Fitting a minibinder to a mannose PTS IIA protein

A patch of methionine and isoleucine bordered by glutamate and lysine makes conflicting demands on a binder. The greasy side chains favor nonpolar cover, while the charges and exposed backbone need polar partners if they are to give up their water. That is the problem at this largely helical site on component IIA of the mannose-specific phosphotransferase system (PTS) from Lacticaseibacillus paracasei. All structures and outcomes here are model predictions, untested by experiment.

The target, which may be one domain of the protein: MGNSNKREPWIILVSHGHMAKEVLASAEMIMGKLKEVKTFSLIEGESPEKLIHQMMASLRDAPENSIILVDLLGGTPSNVISKIASQHDYAVVTGLNLGMLIEAEMLRYQNKDNDPRQVAEKLVESGKKGIVDLKKRLAETSIEEGEL

The starting binder, an 85-residue miniprotein: MSKEDRKLLKEAYKELLDYFKKYAGTSDELIKAYKEFKKNNESPKILKGKIYRLFREEVMGKIPEEEKEKAKKEFNKIMKKVSNI

Folding the sequences together gives this model.
Amino acid sequence: MGNSNKREPWIILVSHGHMAKEVLASAEMIMGKLKEVKTFSLIEGESPEKLIHQMMASLRDAPENSIILVDLLGGTPSNVISKIASQHDYAVVTGLNLGMLIEAEMLRYQNKDNDPRQVAEKLVESGKKGIVDLKKRLAETSIEEGEL
Amino acid sequence: MSKEDRKLLKEAYKELLDYFKKYAGTSDELIKAYKEFKKNNESPKILKGKIYRLFREEVMGKIPEEEKEKAKKEFNKIMKKVSNI
Repeated sequence: MGNSNKREPWIILVSHGHMAKEVLASAEMIMGKLKEVKTFSLIEGESPEKLIHQMMASLRDAPENSIILVDLLGGTPSNVISKIASQHDYAVVTGLNLGMLIEAEMLRYQNKDNDPRQVAEKLVESGKKGIVDLKKRLAETSIEEGEL
Repeated sequence: MSKEDRKLLKEAYKELLDYFKKYAGTSDELIKAYKEFKKNNESPKILKGKIYRLFREEVMGKIPEEEKEKAKKEFNKIMKKVSNI
């Protein structure tokens, strides 16, 4: 009946360079130390095959409902993830940013058995929601406040 | 942030004060986090992130294992009210 003994989903961050590590550090300023978060970096001068092997070795034990966040759509990290994730039911989202990672941690804690499609949709929306033209937003707010 | 969103966050905050009191005692850090959120015009996402940290550290880290599922359900019910903010 209950399968509540499943391990917590992992969060896996993949980026060109050290972006993944630094986004994690930024999230930890707000949320404290995050457990079961793995980072992988494509480093200049290193082959994509090295990244693939590192990820496959590390992810061998990843829970089925794990979440992968990748810096950009279409690039070596994204292509590597497509190859690795094709045999698993992971949520995989591109466009890694701080707001998306904060949301992933909250979602991971709320429900271990969430449908990966629903998780991915929520992460895309959350990642986009924090991206605005700030000057335009402030101009709209000033108009509303002055309408009396 | 909309007027309705501000109301929902304030209501959730009041529920969280009672929740923390029930499981861990008065949370000075929760009070501080909400005060900073209002004073500094912080993003709701930052406030929610701090709330999850405090729930993890002050409640889940301190209560008996057999109480954790109940406490987690109650916390998630409160936070669901502001999940889209």

The binder's third helix lies across the target's Ile30, Met31, Ile102, Met106 and Tyr109. Its fourth helix meets Tyr109 and Gln110, and its tail reaches Lys129. Each step applies one or more mutations to the template, meaning the best design so far, and is judged against it.

Step 1 is R53K, with which the binder is predicted to grip the target about as well as before. Arg53, on the third helix, rests against the target's Met31 and Gly32, and lysine does the same. Both have a long hydrocarbon stem, which may be all this contact needs. The template keeps arginine.

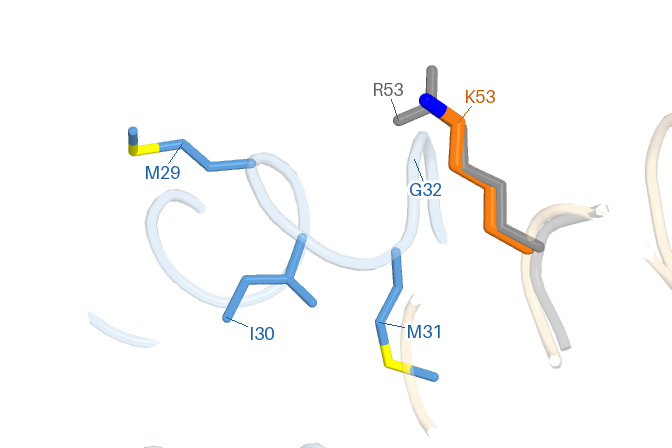
R53K beside the target's Met29, Ile30, Met31 and Gly32, with the old side chain in gray, the new one in orange and target residues in blue. In every panel, a dashed line is a polar contact in that particular model; a bond that most other predictions lack is treated as absent in the text.

Step 2 tries K45V + M60Q, and the computed verdict is beneficial. Both positions are on the third helix. Lys45 lies against the target's Gly99 and Ile102, with a salt bridge to Glu103 and a hydrogen bond to Ser126. Valine keeps only the nonpolar contacts. Gln60 grazes the target's Tyr109, where Met60 had no lasting contact.

Elsewhere, the binder's Arg53 and Asn76 gain hydrogen bonds to the backbone of Met29 and Gln110, respectively, and its Phe75 settles against Tyr109. A compact hydrophobic residue at 45 may let the helices seat better, though the two mutations cannot be credited separately. Both enter the template.

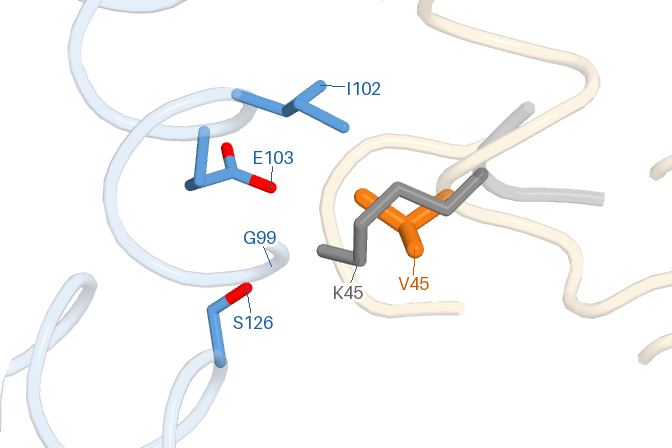
K45V with the target's Gly99, Ile102, Glu103 and Ser126.

With R56L + K72S in step 3, predicted binding comes out far weaker than for the template. Arg56, on the third helix, donates hydrogen bonds to the backbone of the target's Met31 and Lys33, which leucine's side chain cannot do. Lys72, on the fourth helix, lies against the target's Tyr109, and serine has much less reach. The variant has no reliable modelled placement, so these are only plausible causes. Neither mutation is kept.

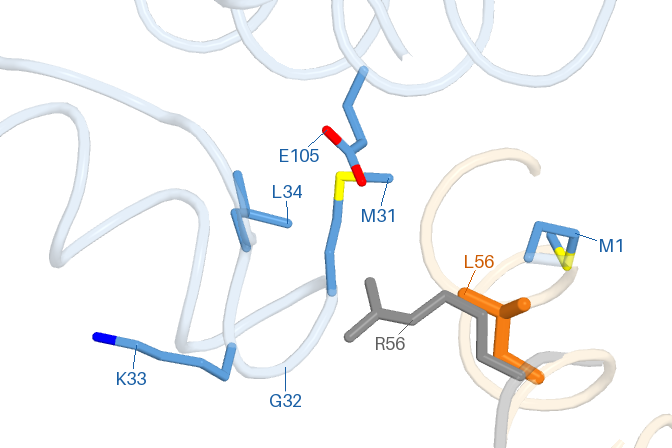
R56L near the target's Met31, Gly32, Lys33, Leu34 and Glu105.

Step 4 makes R56M alone, and the predicted consequence is weakened binding. Methionine is long and flexible like arginine, and it finds a contact with the target's Tyr109, but the hydrogen bonds to Met31 and Lys33 are gone. This suggests that arginine's polar tip is worth more here than extra nonpolar contact. Arg56 stays.

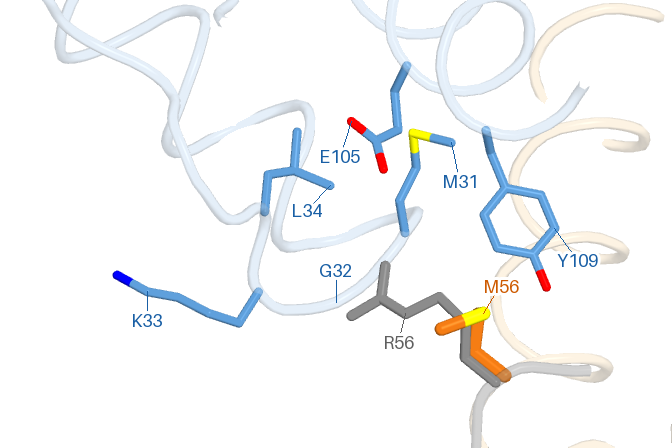
R56M with the target's Met31, Lys33, Glu105 and Tyr109.

Under G49D + R56F, step 5, the interface is expected to become much weaker. Gly49, on the third helix, sits just within reach of the target's Ile30, Met31, Ile102 and Met106. Aspartate would push both bulk and charge into that greasy patch, while phenylalanine removes the hydrogen bond donors at 56. Either could be responsible, and the prediction offers no dependable arrangement to inspect. The template is unchanged.

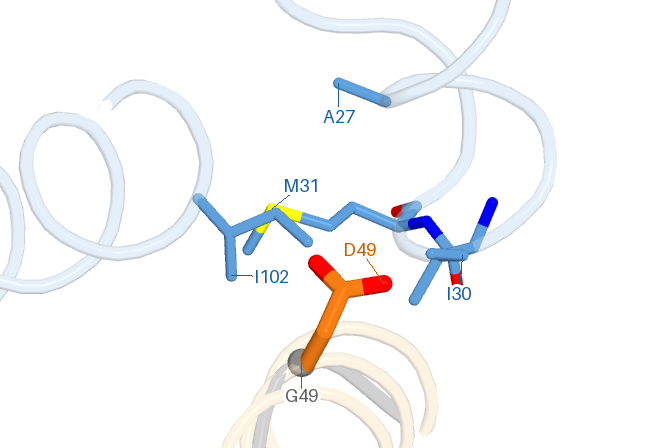
G49D, with the variant laid onto the earlier design's pose, near the target's Ala27, Ile30, Met31 and Ile102.

In step 6, K72L gives a binder predicted to grip the target less well. Leucine leans on the target's Tyr109 just as lysine does, and the binder's Arg56 and Gln60 even gain contacts with that tyrosine. The contacts do not explain the loss, although lysine's length or charged tip may matter. Lys72 is retained.

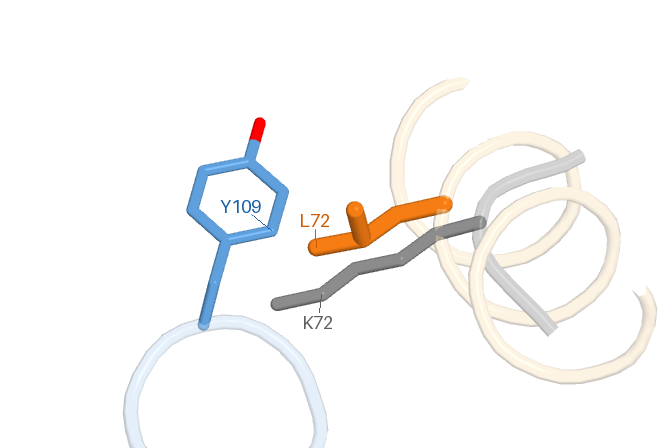
K72L beside the target's Tyr109.

For step 7, K48Y + R56W, the modelled verdict is strongly detrimental. On the third helix, Tyr48 takes over the contact of Lys48 with the target's Met106. Trp56 presses against Met31, Leu34 and Glu105 but loses arginine's bonds to the backbone. The binder's Gln60 gains a hydrogen bond to Tyr109, while its Phe75 comes away from that ring. The result fits a need for arginine's polar reach at 56, though Tyr48 may share the blame. Both mutations are dropped.

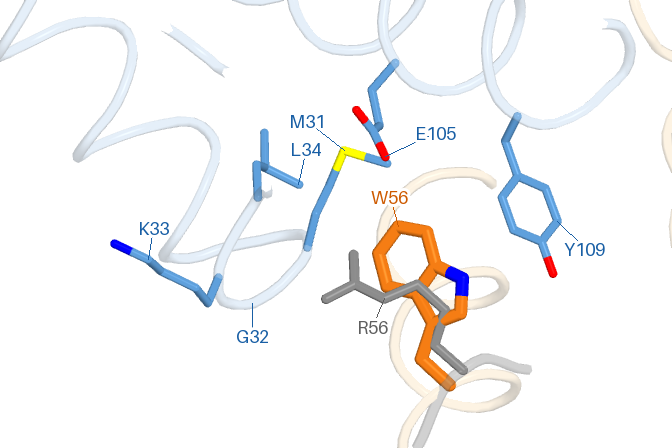
R56W among the target's Met31, Lys33, Leu34, Glu105 and Tyr109.

With I85Y in step 8, computed binding comes out far below the template's. Ile85, the binder's last residue, only brushes the target's Lys129, and tyrosine finds no stable partner. The damage shows up next door, where the binder's Ser83 and Asn84 lose their hydrogen bonds to Lys122 and Asn84 also loses its backbone bond to Lys129. The larger ring seems to dislodge the tail, so a residue with little contact of its own can still matter. Ile85 stays.

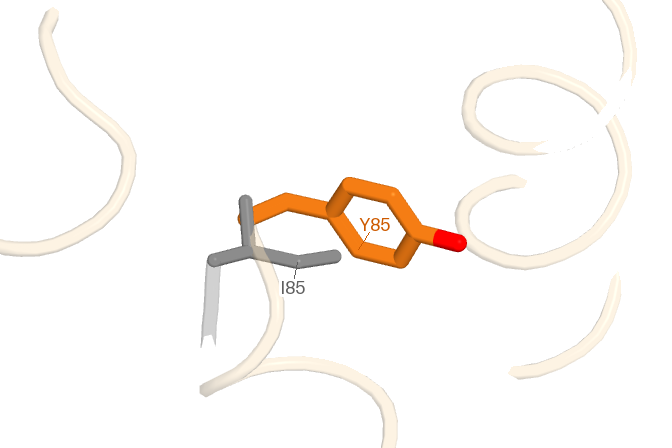
I85Y, with the old binder laid onto the new pose and no target residue close enough to be drawn.

Step 9 is N84D, and its predicted consequence is preserved binding. In the tail, Asn84's hydrogen bond to the target's Lys122 becomes a salt bridge, and the backbone bond to Lys129 survives. Pairing charges brings no clear gain, perhaps because water competes effectively for them at the edge of an interface. The template keeps asparagine.

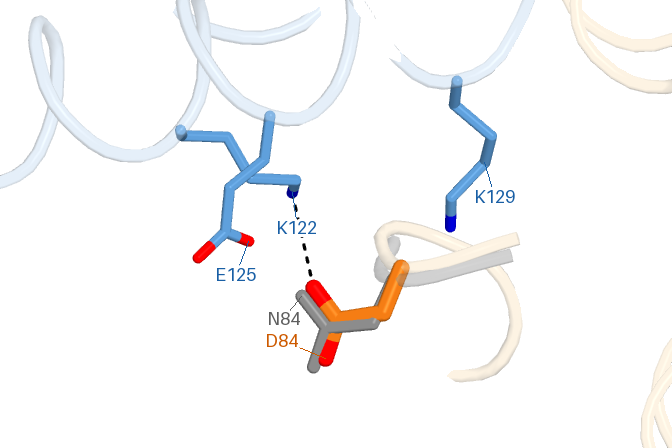
N84D with the target's Lys122, Glu125 and Lys129.

Under the mutations of step 10, Y52N + N84Y, the modelled interface becomes much weaker. Tyr52, in the middle of the third helix, spans the target's Met31, Glu105 and Tyr109 and hydrogen bonds to Glu105. The smaller asparagine touches only Met31 and Met106. Tyr84 keeps the backbone bond to Lys129 but loses the bond to Lys122.

The binder's Phe55 and Phe75 also leave Tyr109, and its Asn76 lets go of the Gln110 backbone. Losing a central aromatic ring could loosen all these neighbors, but the tail mutation may contribute too. Neither is carried forward.

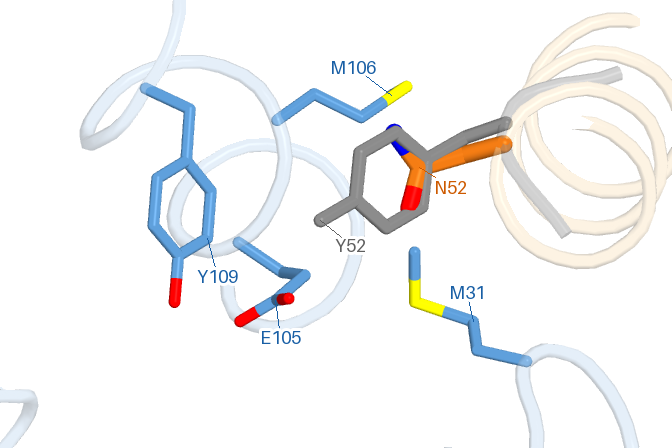
Y52N with the target's Met31, Glu105, Met106 and Tyr109.

With F55H in step 11, the binder is predicted to grip the target better. Phe55, on the third helix, lies against the target's Tyr109. Histidine keeps that contact and adds a hydrogen bond to the tyrosine, while the binder's Tyr52 gains contact with Gln110. A tyrosine offers both a ring and a hydroxyl, and histidine probably succeeds by answering both. His55 joins the template.

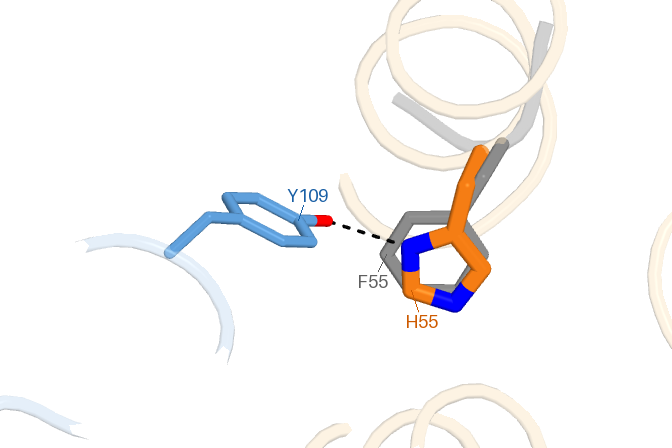
F55H beside the target's Tyr109.

Step 12 tests K38L + N76V, and the computed verdict is inconsequential. Position 38, on the second helix, has no persistent target contact as either residue. On the fourth helix, Asn76 touches the target's Gln110 and hydrogen bonds to its backbone, and valine exchanges that bond for nonpolar contact across Tyr109 and Gln110.

The binder's Tyr52 shifts from Gln110 toward Met31, and Gln60 gains a hydrogen bond to Tyr109, but His55 no longer nestles against that ring. The gains and losses may simply cancel, and the template stays as it is.

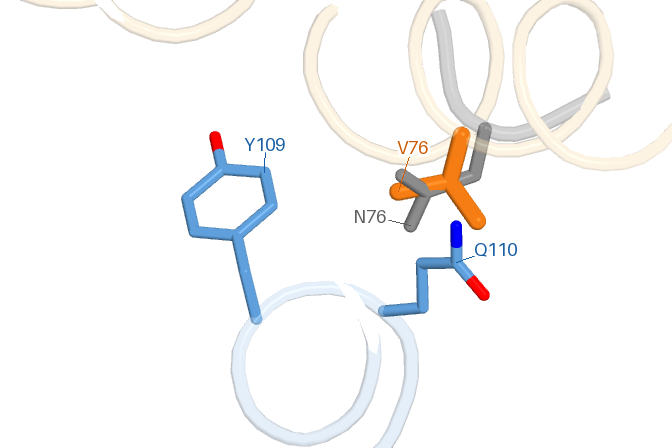
N76V with the target's Tyr109 and Gln110.

With I63V + N76V in step 13, predicted binding comes out stronger than for the template. Val76 again covers the target's Tyr109 and Gln110, and Tyr52 makes the same shift toward Met31. This time His55 holds its place, and the binder's Lys80 gains contact with Gln110. Position 63 is in a loop and has no regular contact with the target before or after, so any effect is presumably indirect, perhaps on how the helices sit together. Since N76V gave no gain alongside K38L, the credit belongs to the pair. Both enter the template.

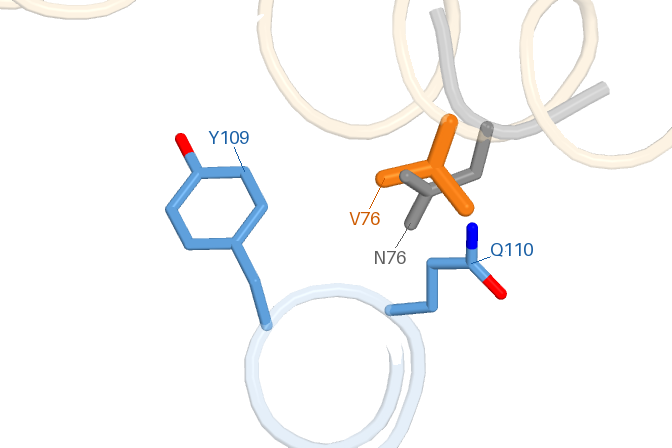
N76V, here combined with I63V, beside the target's Tyr109 and Gln110.

The expected consequence of I46V, step 14, is essentially unchanged binding. Ile46, on the third helix, skims the target's Ile30, and valine sits against it more consistently despite being a carbon smaller. Either branched hydrophobic residue seems adequate. Ile46 remains.

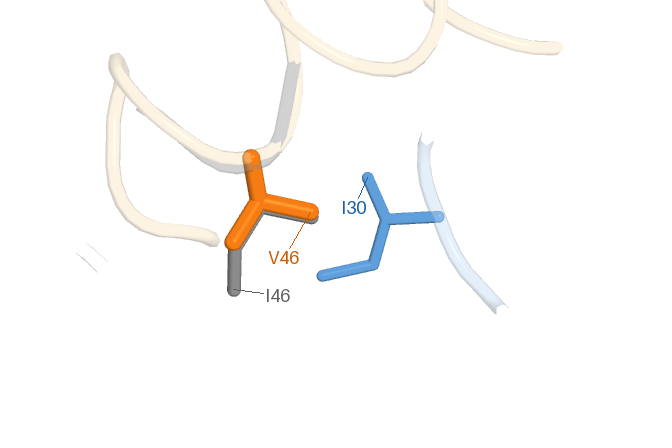
I46V next to the target's Ile30.

Under R56S + Q60Y in step 15, the interface is predicted to become weaker. In the current template, Arg56 lies along the target's Glu105 and forms a salt bridge with it. Serine loses touch with the target, while Tyr60 only grazes Tyr109, as glutamine does. The lost salt bridge is the likelier cause, suggesting that a polar residue at 56 also needs length or positive charge. Neither mutation is adopted.

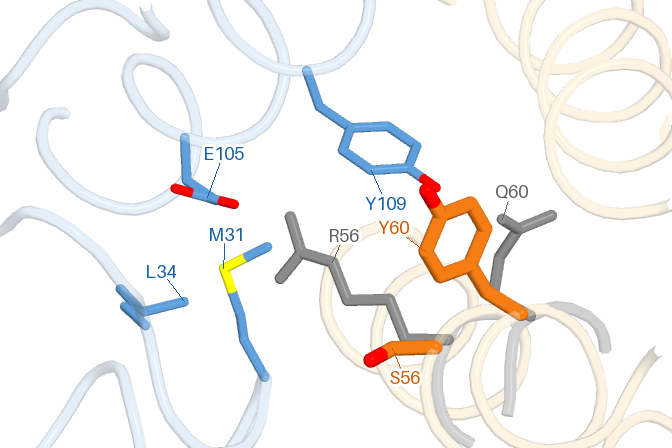
R56S + Q60Y with the target's Met31, Leu34, Glu105 and Tyr109.

With Q60I + V76W in step 16, the binder's modelled grip on the target is worse. Ile60 gives up glutamine's faint contact with the target's Tyr109, while Trp76 covers Tyr109 and Gln110 and extends to Met106. The binder's Lys48 gains a salt bridge to Glu103, and Tyr52 moves its hydrogen bond from Gln110 to Glu105. His55, however, loses both its hydrogen bond and its close fit with Tyr109. The bulky tryptophan may disturb that pairing, although Q60I could also play a part. The template keeps Gln60 and Val76.

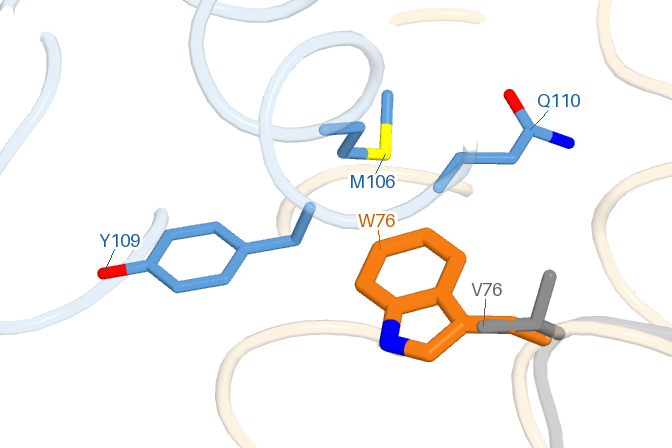
V76W with the target's Met106, Tyr109 and Gln110.

Step 17 brings G49N + K72A, and the predicted verdict is severely detrimental. Asparagine adds a polar side chain where Gly49 closely faces the target's Ile30, Met31 and Ile102. Alanine removes the long Lys72 side chain, which in this template lies along Tyr109 and hydrogen bonds to its backbone. No convincing bound structure emerges, so crowding at 49 and lost reach at 72 both remain possible explanations. The mutations are discarded.

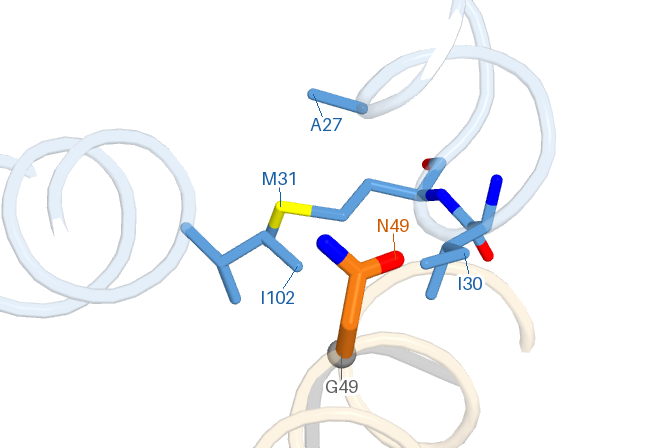
G49N, with the variant laid onto the earlier design's pose, near the target's Ala27, Ile30, Met31 and Ile102.

The best design overall is the one from step 13, carrying K45V + F55H + M60Q + I63V + N76V. It is predicted to bind far better than the starting design, with a confidently modelled interface.

Its sequence: MSKEDRKLLKEAYKELLDYFKKYAGTSDELIKAYKEFKKNNESPVILKGKIYRLHREEVQGKVPEEEKEKAKKEFVKIMKKVSNI

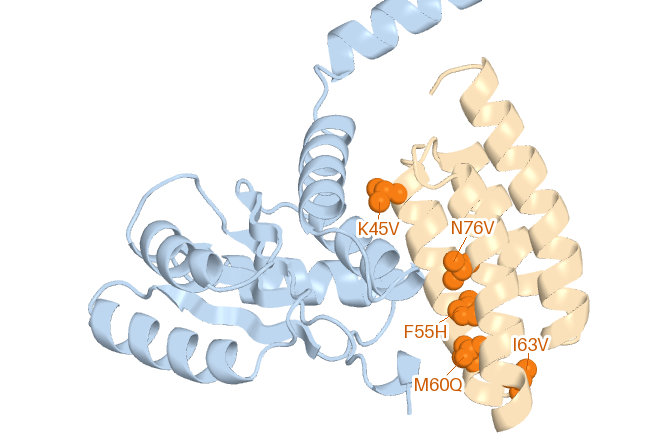
The whole final complex, with the target in pale blue, the binder in pale orange and the side chains that differ from the start as orange spheres.

Above all, the predictions favor a binder that surrounds the target's Tyr109 with a mixture of nonpolar contact and hydrogen bonding. That means a polar ring at binder position 55, a long lysine at 72, and Phe75 and a compact Val76 alongside, with Val76 and Lys80 covering the target's Gln110. Tyr52 supplies a large central ring that links this cluster to the target's Met31 and Met106. Position 56 favors arginine, which can reach either Glu105 or the backbone around Met31, and every variant replacing it fares worse.

Along the rest of the third helix, the models accept valine at 45 against the target's Ile102, isoleucine or valine at 46, and arginine or lysine at 53, with Lys48 lying on Met106. In the tail, they favor asparagine or aspartate at 84 to meet the target's Lys122, with the backbone held against Lys129. They argue against tyrosine at 85 and against swapping the long, charged residues at 56 and 72 for hydrophobic or short ones. Adding a polar side chain to Gly49, shrinking Tyr52 and enlarging Val76 also look risky, though each was tried only alongside another mutation.